User: The target is a TusA-related sulfurtransferase from Halanaerobium.

Target sequence: MTIVIDCIGDPCPLPLIKTERRLRKLNSGEQICLQIDHNCALNIIPEWARKKGFQVKVEKTPYLEWNIYIKKVQKKQVQEEVVLKEQKNQ

Starting nanobody, numbered sequentially: QVQLQESGGGLVQAGGSLRLSCAASGTIDSNYKMGWYRQAPGKEREFVATITWGGNARYADSVKGRFTISRDNAKNTVYLQMNSLKPEDTAVYYCAVGPVVHPGEAYWGQGTQVTVSS

Modelled complex:
Amino acid sequence: MTIVIDCIGDPCPLPLIKTERRLRKLNSGEQICLQIDHNCALNIIPEWARKKGFQVKVEKTPYLEWNIYIKKVQKKQVQEEVVLKEQKNQ
Amino acid sequence: QVQLQESGGGLVQAGGSLRLSCAASGTIDSNYKMGWYRQAPGKEREFVATITWGGNARYADSVKGRFTISRDNAKNTVYLQMNSLKPEDTAVYYCAVGPVVHPGEAYWGQGTQVTVSS
């Protein structure tokens, strides 16, 4: 399921605020499609979301806009790698 | 599939008004948005205005306060009311329709000429 957040024409930092609010409620199997039309959001939001551990894909659309897709990353693989490193050090 | 027909363009003096219409044939639902774009000679096509199924409108800075986009979902038609027209608004105006999520390609009209004389 994809939740659309329409931020076309919104000034910074409004797209970030709207995205952060919805990500708090993001359920398993859901993703956000954030619509934007300017570079401020395009430069900030993907990096910010990746730092918070989300999977991010940016799509330039045929409407001269961008869609930013944000969804949860499964953490199982990262936890297994950390455990393996700790065992190796022992 | 969607076909688009723009109308309402023409020649108008600076300060005047025009109303553009874009009628879409075919099936359009709440996952689609509609918009207006324009291209002046020798320039790239640029965004003018978009409107969602629910009526949320967005505008380019250059037209805010002068242009109003609206839509009639029952008629699958989008309108662009253009007031206080300037010579800089002279362009071919295109209607575009397409899905919001993973749009792939959008449907574009053939365009309608708007000419604003000084």

All structures and binding effects here are computed predictions, not laboratory measurements.

What does V97I/P103D do to the nanobody?

Advisor: Predicted affinity falls sharply, and the variant has no reliable pose. In CDR3, Val97 only grazes the target's Tyr63, but Pro103 rests against its Thr61, Pro62 and Tyr63. Aspartate may fit poorly because it replaces a rigid nonpolar ring with a charge.

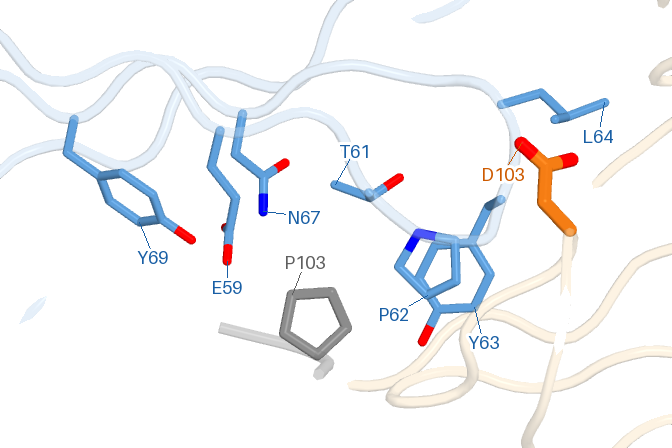
P103D overlaid on the earlier pose near Thr61, Pro62 and Tyr63, with the old side chain gray, the new one orange and target residues blue. In every panel, a dashed line is a polar contact in that particular model; the description keeps to bonds found in a majority of the models.

User: And V100T/G104L?

Advisor: It scores far below the start, with no dependable placement. CDR3's Val100 packs against target Val4 and Gln35, where threonine's hydroxyl may be too polar. Leucine also adds bulk at Gly104, which skims target Pro62, so either swap could be responsible.

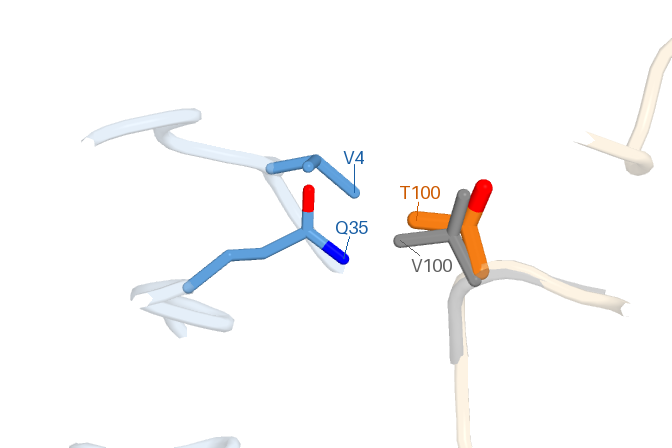
V100T beside target Val4 and Gln35.

User: What about K33A/H102I?

Advisor: Predicted binding is greatly reduced, and the pose is uncertain. Alanine cannot reproduce the salt bridge from CDR1's Lys33 to target Glu65. Isoleucine lacks the side-chain hydrogen bond that CDR3's His102 makes to target Tyr69.

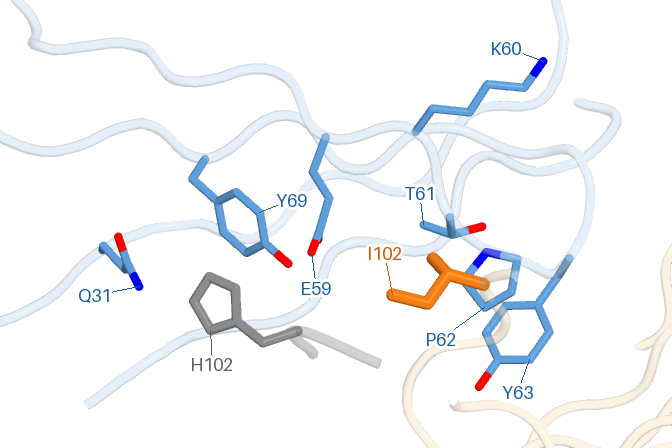
H102I overlaid on the earlier pose near target Glu59 and Tyr69.

User: How does N56S/P103N fare?

Advisor: Far below the start, without a trustworthy pose. CDR2's Asn56 hardly reaches target Asp6, so losing Pro103's packing is the likelier cause. Asparagine is neutral, which suggests that charge is not the only concern there.

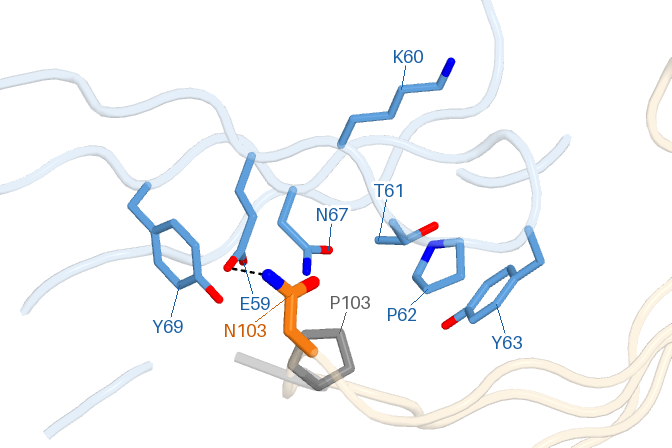
P103N near target Thr61, Pro62 and Tyr63.

User: What happens with N56W/P99S?

Advisor: Predicted affinity falls steeply, leaving the placement unresolved. Tryptophan may crowd target Asp6. Serine could loosen CDR3 where Pro99's backbone hydrogen-bonds to target Tyr63.

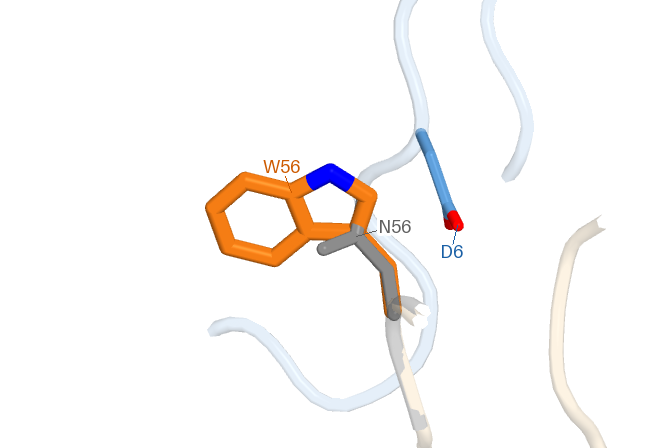
N56W overlaid on the earlier pose beside target Asp6.

User: And V97Y/G98D?

Advisor: This variant scores far lower, with no credible pose. Gly98's backbone hydrogen-bonds to target Tyr63, and Val97 lies at that residue's edge. A charge and a large ring together may be more than this stretch accommodates.

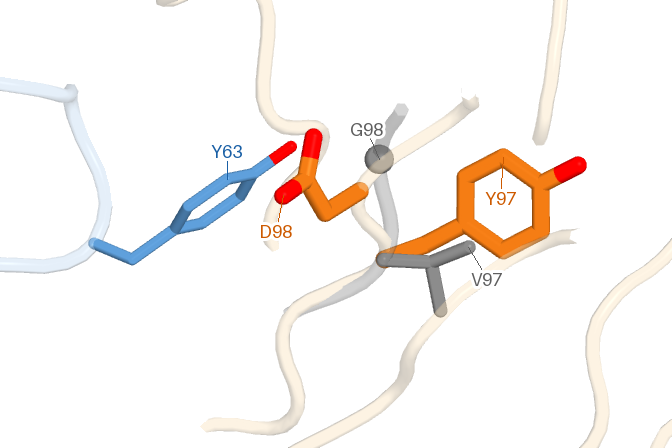
V97Y/G98D overlaid on the earlier pose beside target Tyr63.

User: What does K33R/T50Q do?

Advisor: Predicted binding is much reduced, and the docking is doubtful. Arginine keeps Lys33's charge but changes its shape against target Tyr63 and Glu65. Glutamine lengthens CDR2's Thr50, which just brushes target Ile8 and Glu65, so crowding is possible.

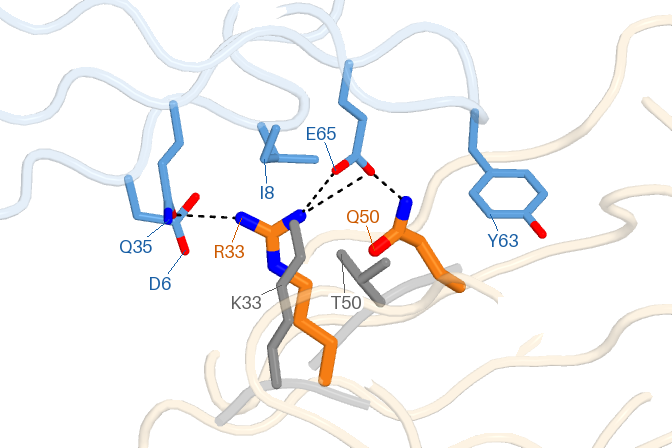
K33R/T50Q near target Ile8, Tyr63 and Glu65.

User: How about V97F/H102F?

Advisor: It scores below the start, again without a secure pose. Phenylalanine keeps a ring at position 102 but cannot form histidine's side-chain hydrogen bond to target Tyr69. Extra bulk at 97, near target Tyr63, could matter just as much.

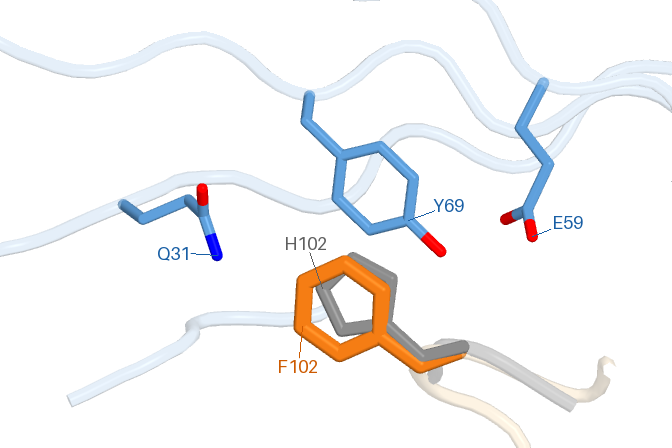
H102F near target Glu59 and Tyr69.

User: And G98S/A106F?

Advisor: Predicted affinity rises, making this the best design so far, and both swaps carry forward. CDR3's Phe106 covers target Pro62 and Tyr63 as alanine did, plausibly with more nonpolar surface. The backbone hydrogen bonds from positions 98 and 99 to Tyr63 disappear, as does Pro103's packing on it. Meanwhile, CDR2's Thr52 gains a hydrogen bond to target Asp6 and packs against Asp6 and Ile8. Neither swap can take sole credit.

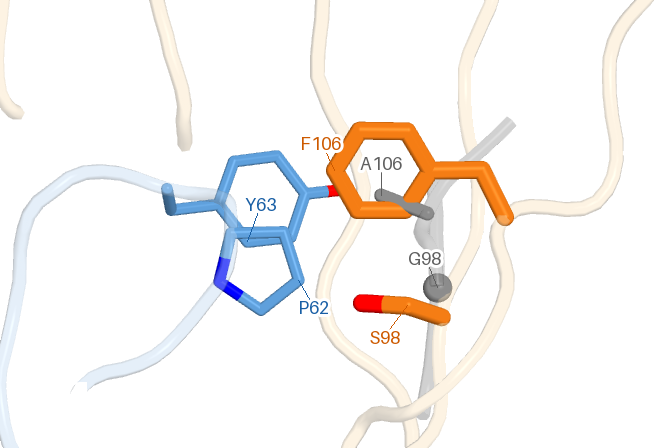
G98S/A106F beside target Pro62 and Tyr63.

User: What does N56R/V100I do to that design?

Advisor: Predicted binding is reduced. Asn56 now hydrogen-bonds to target Asp6 and the Ile8 backbone, whereas arginine merely lies against Asp6, despite their opposite charges. Ile100 still packs on target Val4 and Gln35 but loses the backbone hydrogen bond to Asn67. Thr52's packing goes too.

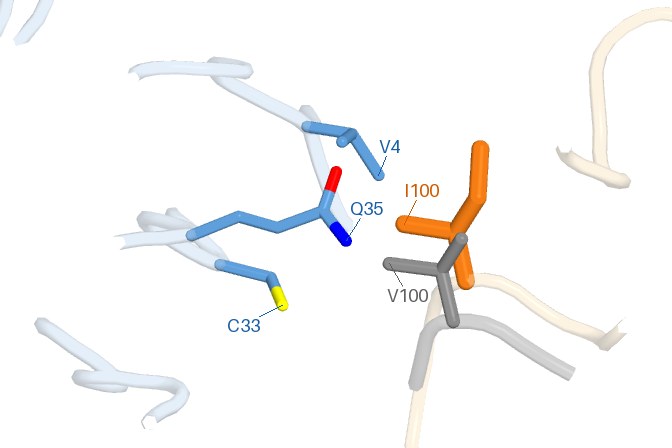
V100I near target Val4, Cys33 and Gln35.

User: And T50Y/R58G?

Advisor: It scores below the best design so far. Tyr50 extends threonine's contact with target Tyr63 to Ile8 and Glu65, hydrogen-bonding to the latter. Glycine, however, gives up CDR2 Arg58's salt bridge to Glu65, packing on target Asp37 and hydrogen bond to the Tyr63 backbone. Those losses may outweigh the gains.

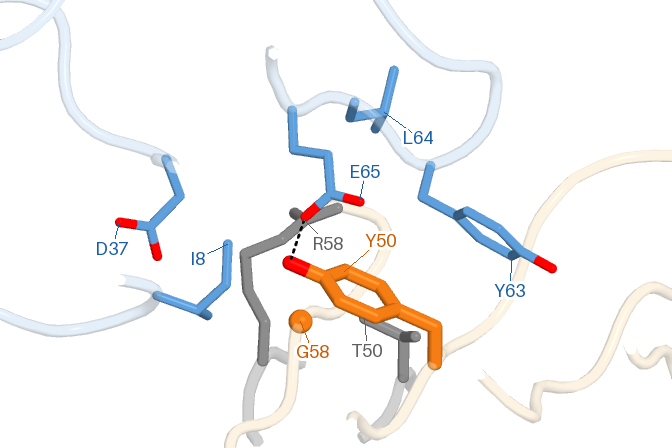
T50Y/R58G among target Ile8, Asp37, Tyr63 and Glu65.

User: What about A57T/F106G?

Advisor: Predicted affinity falls a long way, and no pose is convincing. Ala57 scarcely meets target Ile8, so stripping Phe106's ring from target Pro62 and Tyr63 seems the larger change.

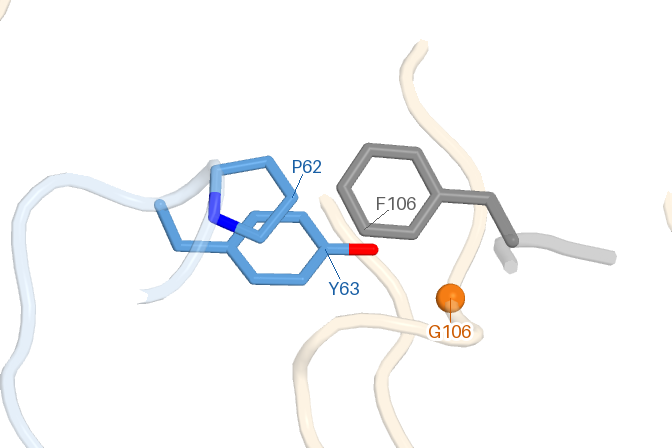
F106G beside target Pro62 and Tyr63.

User: How does N56G/A57S compare?

Advisor: Predicted binding is reduced. Glycine loses Asn56's hydrogen bonds and packing at target Asp6 and Ile8, while Ser57 stays as peripheral as alanine. That points to the asparagine's amide being useful.

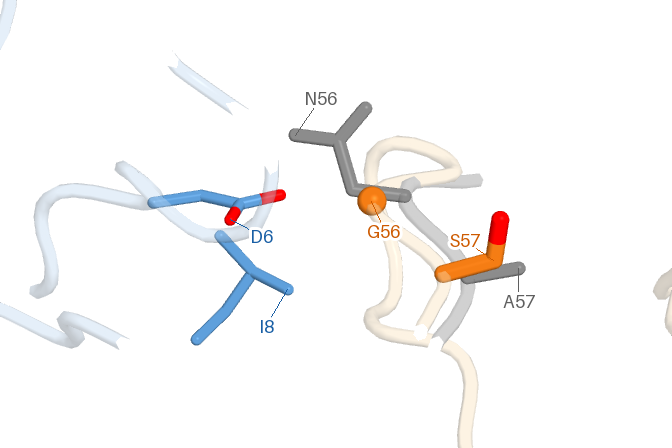
N56G/A57S beside target Asp6 and Ile8.

User: And T50S/T52V?

Advisor: The variant scores far below the best design so far and cannot be placed reliably. Serine removes a methyl group from Thr50, which leans on target Tyr63. Valine matches Thr52's shape but lacks its hydroxyl, the probable hydrogen-bond partner of target Asp6.

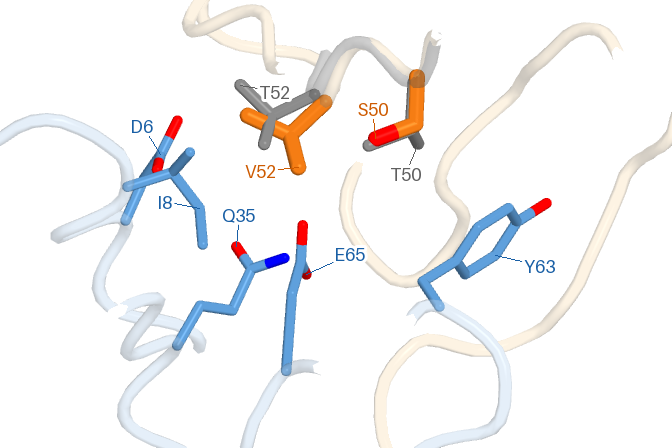
T50S/T52V overlaid on the earlier pose near target Asp6, Ile8 and Tyr63.

User: What happens with K33R/F106D?

Advisor: Predicted affinity falls heavily, with the pose in doubt. Aspartate puts a charge where Phe106 covers target Pro62 and Tyr63, probably a poor match. Arginine again replaces the lysine paired with target Glu65, though its own effect remains unclear.

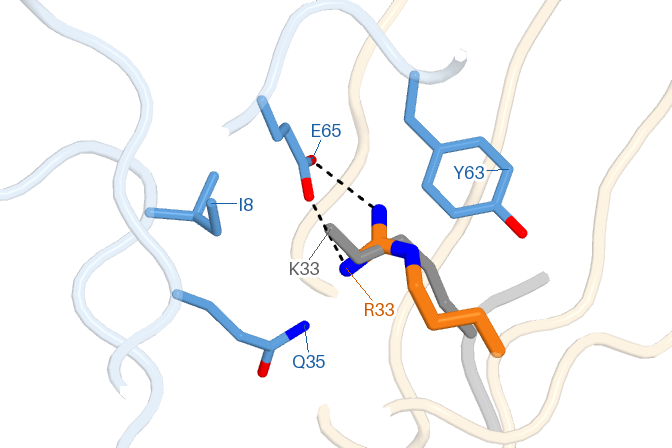
K33R near target Gln35, Tyr63 and Glu65.

User: And S98T/P103L?

Advisor: It scores far lower, lacking a dependable pose. Ser98 only skims target Tyr63, while Pro103 sits against target Thr61 and Pro62. Leucine is nonpolar yet does no better than aspartate or asparagine, hinting that proline's shape matters, although each came with a second swap.

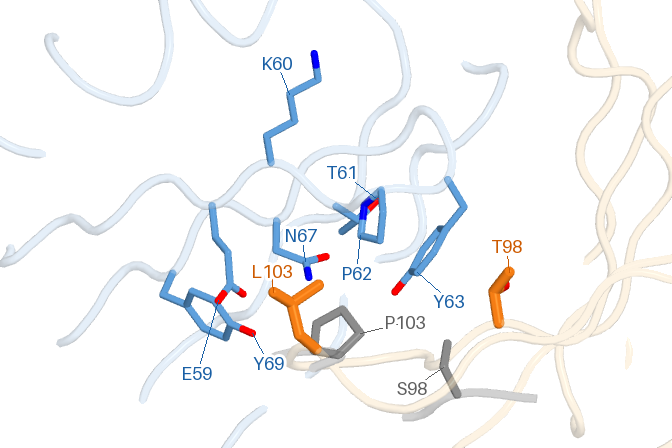
S98T/P103L near target Thr61, Pro62 and Tyr63.

User: What does T50I/H102K do?

Advisor: Predicted binding is greatly improved, and both swaps are kept. Ile50 packs on target Tyr63 as threonine did, perhaps suiting the ring better. Lys102 makes no lasting contact, giving up histidine's hydrogen bonds to target Glu59 and Tyr69, so these were evidently dispensable here. Val101 gains a backbone hydrogen bond to Tyr69, and Lys33 bonds to target Gln35. Arg58 gains packing on target Ile8 but loses its Glu65 salt bridge and its bond to the Tyr63 backbone. These mixed changes do not fully explain so large a gain.

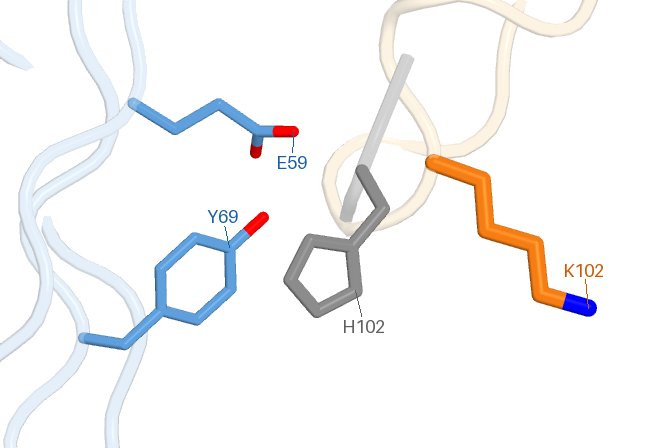
H102K near target Glu59 and Tyr69.

User: Which design is best overall?

Advisor: The one carrying T50I/G98S/H102K/A106F, which scores far above the start and has a confidently predicted interface.

Final sequence: QVQLQESGGGLVQAGGSLRLSCAASGTIDSNYKMGWYRQAPGKEREFVAIITWGGNARYADSVKGRFTISRDNAKNTVYLQMNSLKPEDTAVYYCAVSPVVKPGEFYWGQGTQVTVSS

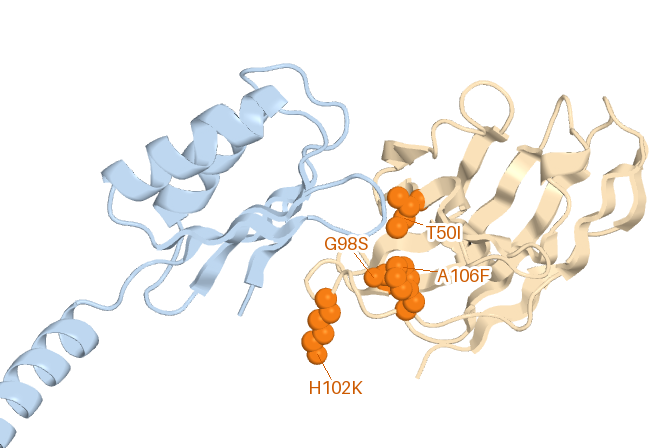
The final complex, with the target pale blue, the nanobody pale orange and the changed side chains as orange spheres.

User: What does this target want from a binder?

Advisor: The predictions favor nonpolar and aromatic cover for the target's loop from Thr61 to Leu64, especially Tyr63. The nanobody supplies it through Ile50, Pro103, Phe106 and framework Phe47, while Tyr37 hydrogen-bonds to the target's Pro62 backbone.

Along the target's strands, they favor compact hydrophobic residues. The binder's Val100 and Val101 pack against target Thr2, Val4, Cys33 and Gln35 and make backbone hydrogen bonds to Asn67 and Tyr69. Position 102 needs no direct contact.

Polar anchors complete the site. The binder's Lys33 pairs with target Glu65, its small hydrogen-bonding Thr52 and Asn56 meet Asp6 and Ile8, and its long Arg58 spans Ile8, Asp37 and Glu65.

With the caution that every swap was tried in a pair, the predictions argue against replacing those anchors, Val100 or Pro103, enlarging Val97, or putting glycine or aspartate at position 106.